# Editing an antibody Fv against E. coli YfcL

The target was YfcL, an uncharacterized protein from Escherichia coli: MIAEFESRILALIDGMVDHASDDELFASGYLRGHLTLAIAELESGDDHSAQAVHTTVSQSLEKAIGAGELSPRDQALVTDMWENLFQQASQQ

The starting Fv was: VH: QITLKESGPTLVKPTQTLTLTCTFSGFSDPRAAMFASWIRQPPGKALEWLALILGDNFIFNNPSLKSRLTVTKDTSKNQVVLTMTNMDPVDTATYYCARLSFFWYLDYWGQGTLVTVSS VL: DIQMTQSPSSLSTSVGDRVTITCRASQGIRNYLAWYQQKPGKAPKLLIYEASKLQSGVASRFSGSGSGTDFTFTISSLQPEDVATYFCQQYYPLPWTFGQGTKLEIK

In silico complex, binder last:
Amino acid sequence: MIAEFESRILALIDGMVDHASDDELFASGYLRGHLTLAIAELESGDDHSAQAVHTTVSQSLEKAIGAGELSPRDQALVTDMWENLFQQASQQ
Amino acid sequence: QITLKESGPTLVKPTQTLTLTCTFSGFSDPRAAMFASWIRQPPGKALEWLALILGDNFIFNNPSLKSRLTVTKDTSKNQVVLTMTNMDPVDTATYYCARLSFFWYLDYWGQGTLVTVSS
Amino acid sequence: DIQMTQSPSSLSTSVGDRVTITCRASQGIRNYLAWYQQKPGKAPKLLIYEASKLQSGVASRFSGSGSGTDFTFTISSLQPEDVATYFCQQYYPLPWTFGQGTKLEIK
């Protein structure tokens, strides 16, 4: 379940590589890191749902934003892309 | 134009702590310096991945070395610092830093620094 | 951990020959595979990423193919400057792992 969901998100990211702007490339690479962390945390627990992935990634992003890691523009970029990727991967 | 340079000691005694610094320069997008990795190569042996760094927060160390590795990043100085505790002669290797592209492959490497661990 | 197995471990051949090196992953890694060239005393140089994409500035005689677990690296016509060690690397799951390398020499 989690591995399949991760694979769908990575396939979406791979599909944009030839047409992506520098902003989209950055956001996708940044999000892959947060996704990797979230998957590692969830594999040790009982909740392997797509919703648990969404919650864990979103919390991880909120921590990074709260620590001042991203400009306001990059915060919006990353957040918008995450929701878009999650929605698309959930429909498959 | 993108350049990475490793700096630090070339000789370390057993049990000492190694500290290496990687300095990035020559990139036009400051976000391109957020993604880095440390890799080492013992003489005549295969490359070994040590750590992956994303942004100012370090996220992933190689599990085989996790208790010995600390990696920090100072984005304002374009520097990534590797600290490895309790050095042993088996840790003798060339240490590389490398830039991670936004798609996570290692597209630019520093020249490397040989660190010898010997009495 | 994913083991990366290269074949052959060494190869000696003639200028102009076609060179083929294989890399096998112990588990599926999609197309997250890179090929590097390393000359003695030098840092690795990226040649191929995403299994088949040529890095900018790399000669067109180098190519890669494959996905999943079985990957191939090819030099279509060996040149004298291609004497080096070549190795693959997976960048799908952590920890990232490298093949042991293939030492290429000219007869």

The site was mostly helical. VH Met34, Phe35 and Phe102 covered a patch formed by target Leu25, Phe26, Gly29 and Tyr30, while VH Trp104 and VL Tyr32 lay against target Arg32. Salt bridges joined VH Arg31 to target Asp23 and Asp74, VL Arg30 to target Asp14, and VL Lys53 to target Asp18.

Residues are numbered sequentially along each chain, without an antibody numbering scheme. All structures here were modeled, so read every binding effect as a prediction rather than a measurement.

## VH Ile59→Tyr and Phe103→Met

Combining VH Ile59→Tyr with Phe103→Met gave a better predicted binder, which became the incumbent. VH Phe103 had rested against target Ile13, Val17 and Leu25. Methionine instead met target Ile13 and Asp14, and its backbone hydrogen-bonded to target Arg32.

VH position 59 had no stable contact before or after, but its neighbors Phe58 and Phe60 both gained packing at target Gly33. A flexible side chain at 103 may have helped the loops settle, although neither edit was tested alone.

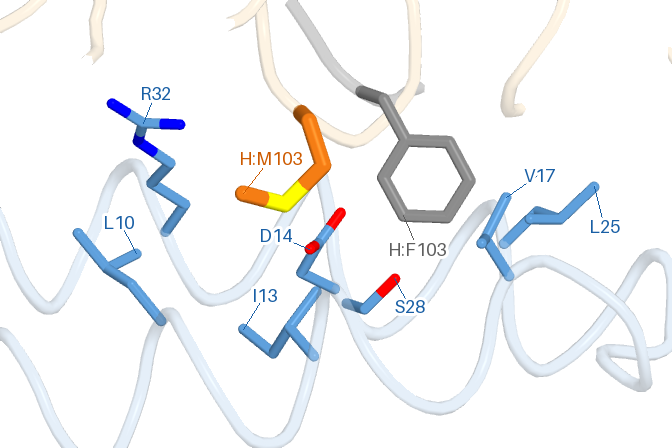
VH Phe103→Met, with the old side chain in gray, the new one in orange, and target residues including Ile13, Asp14 and Arg32 in blue. These views use one predicted model apiece and draw its polar contacts as dashes; the text counts only contacts that most of the models share.

## VH Arg31→Glu and Gly55→Asn

With VH Arg31→Glu and Gly55→Asn, computed binding went down sharply. The arginine's salt bridges to target Asp23 and Asp74 vanished, and glutamate put a negative charge near Asp74. VH Asn55 gained a hydrogen bond to the backbone of target Ala64, but the pose moved and VH Phe35 left target Phe26 and Gly29. Charge reversal was a plausible cause, though losing the glycine could also have mattered.

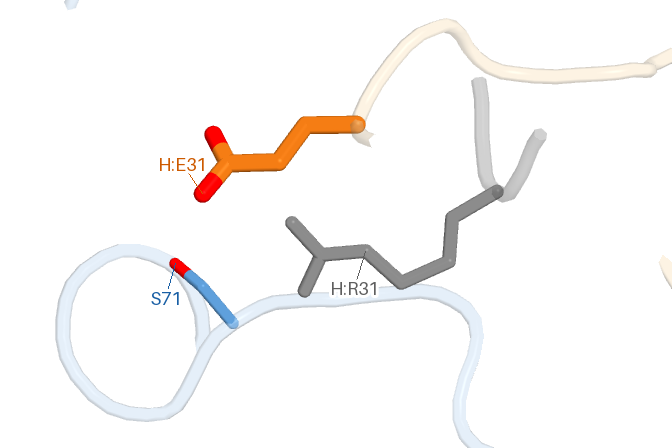
VH Arg31→Glu near target Ser71, with the old binder overlaid on the new pose.

## VL Arg30→Ser, Tyr92→Lys and Pro93→Ser

VL Arg30→Ser, Tyr92→Lys and Pro93→Ser left computed binding about the same, so the incumbent stayed. VL Ser30 lost the arginine's hydrogen bonds to target Ser7 and the Ala3 backbone. VL position 92 traded a hydrogen bond with target Glu6 for packing on Leu10 and a backbone bond to Arg32, while position 93 remained without a lasting contact. Gains and losses may have balanced.

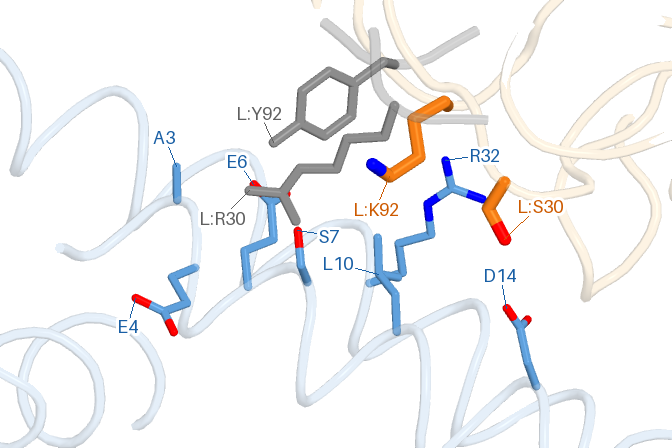
VL Tyr92→Lys and Arg30→Ser, with target residues including Glu6, Ser7, Leu10 and Arg32.

## VL Arg30→Ser

On its own, VL Arg30→Ser was also neutral in the calculation and was not kept. The hydrogen bonds to target Ala3 and Ser7 disappeared again, and serine found no regular partner. Those bonds apparently added little, as often happens when exposed polar groups can bond to water instead.

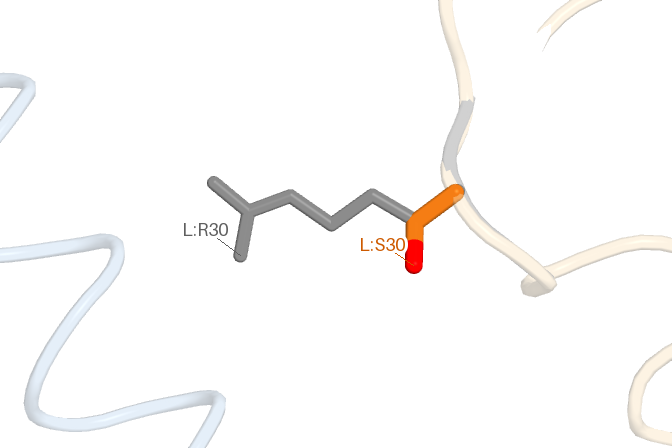
VL Arg30→Ser, with the old binder overlaid on the new pose and no target residue near enough to draw.

## VH Trp104→Gln and VL Arg30→Met

The candidate with VH Trp104→Gln and VL Arg30→Met was expected to bind about as well as the incumbent, which remained in place. Tryptophan had covered target Arg32 and Gly33 and hydrogen-bonded to the Gly29 backbone. Glutamine still lay against target Arg32 and bonded to its backbone and to Thr36, so polar contacts may have compensated for the lost ring. VL Met30 touched target Ser7 without the arginine's hydrogen bonds.

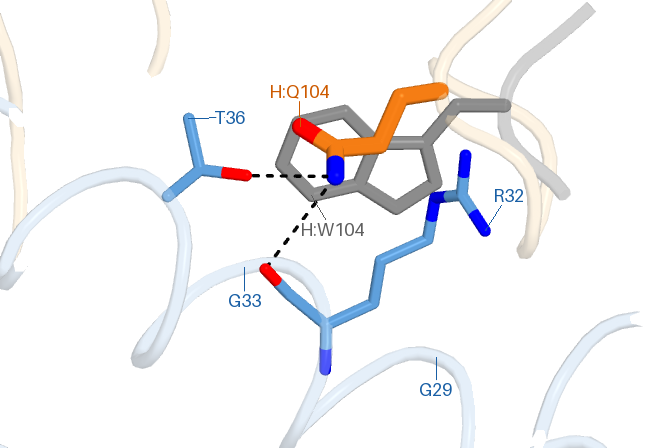
VH Trp104→Gln among target Gly29, Arg32, Gly33 and Thr36.

## VH Asp29→His, Gly55→Asn and Met103→Asn

The calculation strongly disfavored VH Asp29→His, Gly55→Asn and Met103→Asn together. Histidine replaced a like-charge approach to target Asp22 with packing on Asp22 and Leu25, and VH Asn55 bonded to the backbone of target Glu69. However, VH Asn103 gave up packing on target Ile13 and Asp14 while engaging Arg32, and the Fv shifted.

A short amide probably suited that partly hydrophobic surface poorly. VH Gly55→Asn had also appeared in the earlier steep drop, so it remained a suspect.

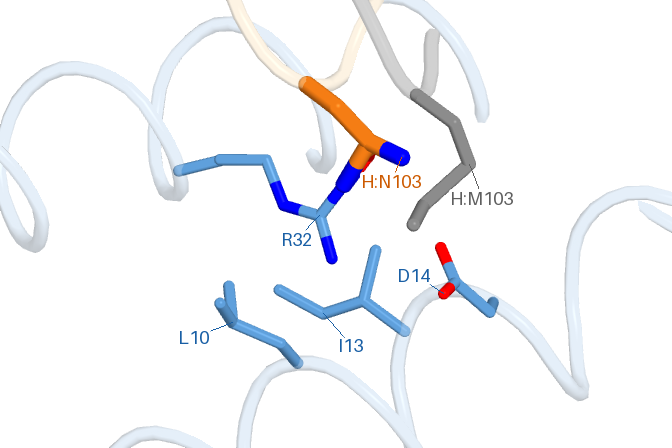
VH Met103→Asn with target Leu10, Ile13, Asp14 and Arg32.

## VH Phe35→Tyr, Leu54→Ser and Asn57→His

Computed binding hardly moved with VH Phe35→Tyr, Leu54→Ser and Asn57→His, and none was carried forward. VH Tyr35 kept its packing on target Tyr30 and bonded to that residue's backbone, but lost Phe26 and Gly29. VH position 54 stayed marginal, while His57 settled against target Ala67 and Glu69. The new contacts may have offset the reduced coverage of the aromatic patch.

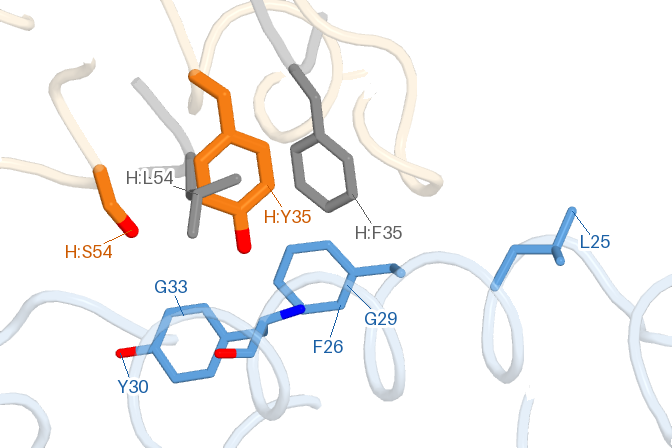
VH Phe35→Tyr and Leu54→Ser, with target residues including Phe26, Gly29 and Tyr30.

## VH Arg31→Trp and Phe35→Met

VH Arg31→Trp plus Phe35→Met made a far poorer predicted binder. The complex could not be modeled reliably, leaving no new contacts to interpret. Chemically, tryptophan could not replace the salt bridges to target Asp23 and Asp74, and methionine lacked the ring that had met target Phe26, Gly29 and Tyr30. Either loss could have contributed.

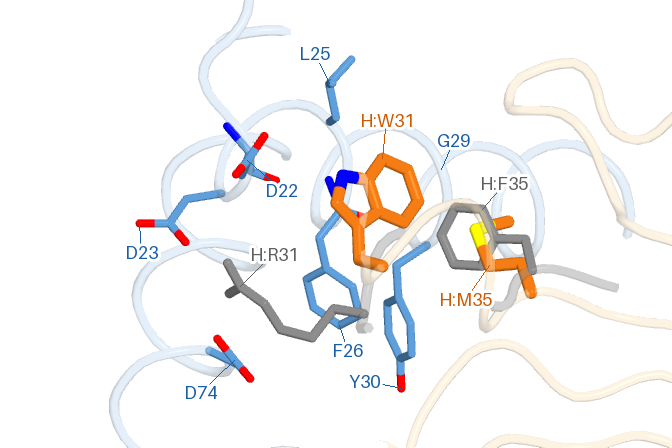
VH Arg31→Trp and Phe35→Met, with target residues including Asp23, Phe26, Tyr30 and Asp74.

## VH Ala32→Phe and Trp104→Gln

Pairing VH Ala32→Phe with Trp104→Gln was expected to give a weaker binder. The small alanine had nestled against target Leu25 and Phe26, whereas phenylalanine met Asp22 in an altered pose. VH Gln104 again bonded to target Arg32 and Thr36. Since that glutamine had been tolerated in another combination, bulk at VH position 32 seemed the likelier problem, though it was not isolated.

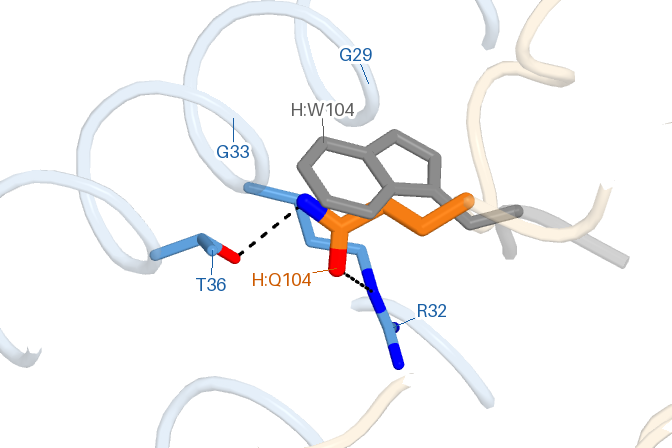
VH Trp104→Gln beside target Gly29, Arg32, Gly33 and Thr36.

## VH Asp56→Asn

Computed binding went up with VH Asp56→Asn alone, and this candidate became the incumbent. Aspartate had only grazed target Glu69, whereas the asparagine's backbone formed a hydrogen bond to it. The two side chains are similar in size, so removing a negative charge probably let the loop approach the glutamate more easily.

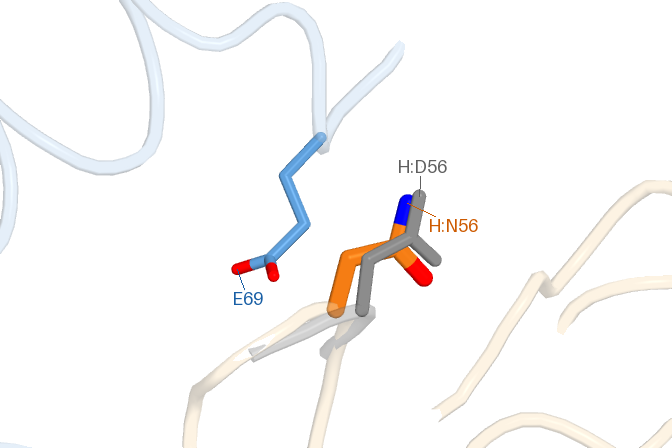
VH Asp56→Asn near target Glu69, with the old binder overlaid on the new pose.

## VH Leu54→Ile and Phe58→Leu, with VL Asn31→Ser

The calculation was indifferent to VH Leu54→Ile and Phe58→Leu with VL Asn31→Ser, so the incumbent held. VH position 54 moved its packing from target Gly33 to Tyr30, and VL position 31 lost only a faint touch on target Asp14. VH Leu58 covered target Gly33, His34 and Leu37 as phenylalanine had, suggesting that an aromatic ring was unnecessary there.

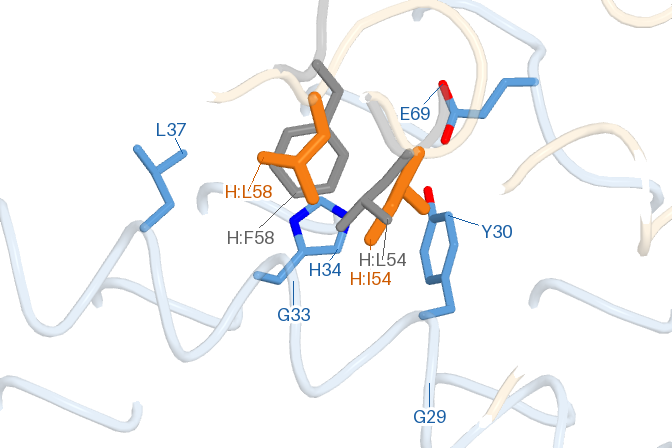
VH Phe58→Leu and Leu54→Ile, with target residues including Tyr30, Gly33, His34 and Leu37.

## VH Tyr59→Thr and Met103→Leu, with VL Tyr92→Lys

VH Tyr59→Thr and Met103→Leu, together with VL Tyr92→Lys, produced a poorer predicted binder. In this incumbent, VH Met103 reached target Val17 and Leu25, but the branched leucine reached only Val17. VL Lys92 kept the backbone bond to target Arg32 without the packing on Leu10, and VH Met34 left target Tyr30. Thinner hydrophobic packing may explain the drop, although VH position 59, still without a stable contact, could have acted indirectly.

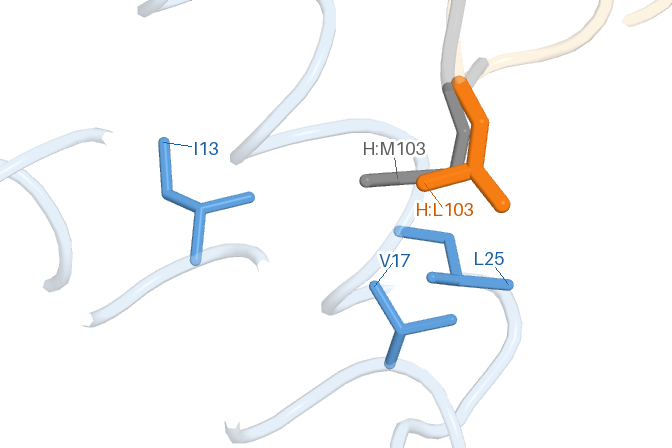
VH Met103→Leu with target Ile13, Val17 and Leu25.

## VH Phe58→Leu, with VL Tyr92→Lys and Leu94→Pro

Predicted binding stayed level with VH Phe58→Leu, VL Tyr92→Lys and VL Leu94→Pro, and the candidate was set aside. VH Leu58 added target Tyr30 to the phenylalanine's contacts, and VL Pro94 closed in on target Thr36. Meanwhile, VL Lys92 only brushed target Leu10 and Arg32, losing the backbone hydrogen bond and perhaps canceling those gains.

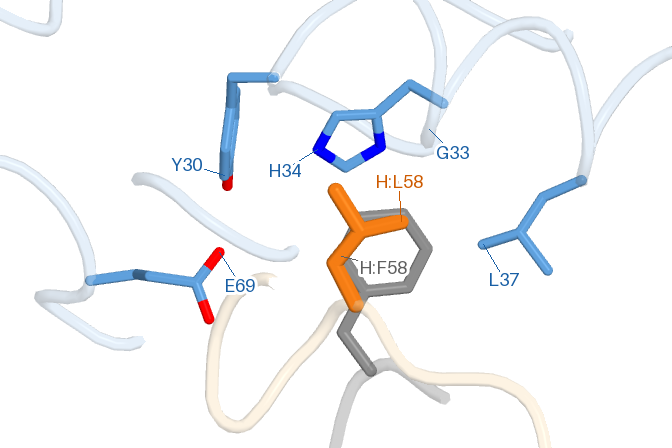
VH Phe58→Leu with target Tyr30, Gly33, His34, Leu37 and Glu69.

## VH Phe58→Pro

VH Phe58→Pro made no appreciable difference to computed binding and was not adopted. Proline retained target Gly33 and His34 but no longer reached Leu37. Nearby, VH Asn56 gained a hydrogen bond to target Glu69, and VH Asn57 engaged target Tyr30 and Ala64. The loop seemed able to compensate for a smaller nonpolar residue.

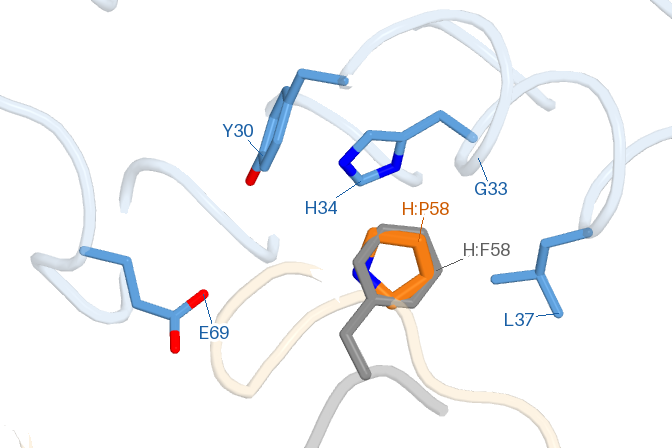
VH Phe58→Pro with target Tyr30, Gly33, His34, Leu37 and Glu69.

## VH Asn57→Arg

Neither favored nor disfavored by the calculation, VH Asn57→Arg left the incumbent in place. Asparagine had no persistent contact in that model, and arginine merely skimmed target Ala67 and Glu69, while VH Phe58 lost target Leu37. No salt bridge formed, which may be why a positive charge near the glutamate brought no benefit.

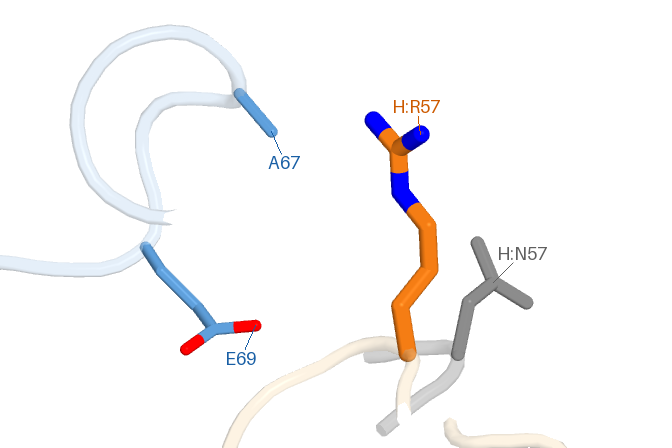
VH Asn57→Arg near target Ala67 and Glu69.

## VH Phe58→Leu, with VL Tyr92→Lys and Pro93→Ser

The candidate carrying VH Phe58→Leu, VL Tyr92→Lys and VL Pro93→Ser was a slightly better predicted binder and became the incumbent. VH Leu58 added target Tyr30 while keeping Gly33, His34 and Leu37, and VH Asn57 gained hydrogen bonds to target Glu69. VL Lys92 lost packing on target Leu10 but retained the backbone bond to Arg32, and VL Ser93, like the proline, had no steady partner.

That backbone bond had been missing in the similar candidate with VL Leu94→Pro. Keeping it may have helped, but the small gain could not be assigned to one edit.

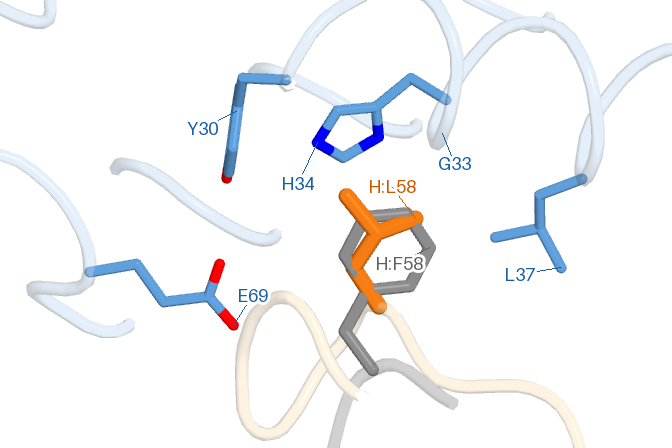
VH Phe58→Leu among target Tyr30, Gly33, His34, Leu37 and Glu69.

## The resulting Fv

The best design carried VH Asp56→Asn, Phe58→Leu, Ile59→Tyr and Phe103→Met, plus VL Tyr92→Lys and Pro93→Ser. It was a far better predicted binder than the starting Fv, with a confidently modeled interface.

Its sequence was: VH: QITLKESGPTLVKPTQTLTLTCTFSGFSDPRAAMFASWIRQPPGKALEWLALILGNNLYFNNPSLKSRLTVTKDTSKNQVVLTMTNMDPVDTATYYCARLSFMWYLDYWGQGTLVTVSS VL: DIQMTQSPSSLSTSVGDRVTITCRASQGIRNYLAWYQQKPGKAPKLLIYEASKLQSGVASRFSGSGSGTDFTFTISSLQPEDVATYFCQQYKSLPWTFGQGTKLEIK

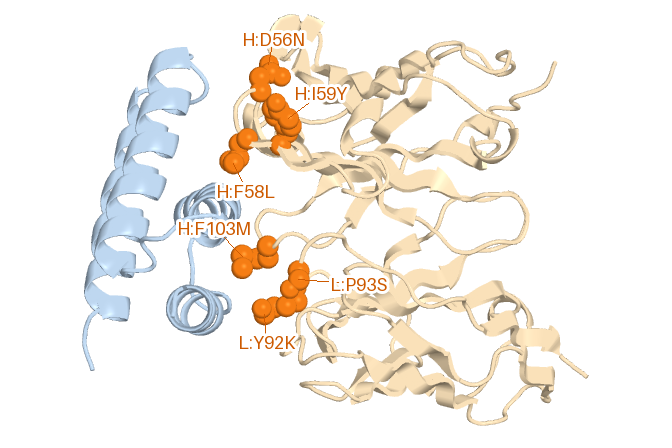
The whole final complex, with the target in pale blue, the binder in pale orange, and side chains that differ from the start as orange spheres.

## What YfcL wants from a binder

The predictions favored a hydrophobic center with complementary charges around it. VH Met34, Phe35 and Phe102 covered the patch around target Phe26, and VH Arg31 paired with target Asp23 and Asp74. VH Trp104, VL Tyr32 and the backbone at VL positions 91 and 92 surrounded target Arg32.

At VH position 56, the calculation preferred neutral asparagine to aspartate near target Glu69, the only gain traced to a single edit. Favored combinations had flexible methionine at VH position 103 and tyrosine at 59. VH position 58 accepted nonpolar side chains of several sizes against target Gly33 and His34, and VL Arg30 was replaceable.

The predictions argued against losing VH Arg31, enlarging VH Ala32, replacing VH Gly55 with asparagine, or putting asparagine or leucine at VH position 103. Each of those cautions came from combined edits, so the individual effects remained uncertain.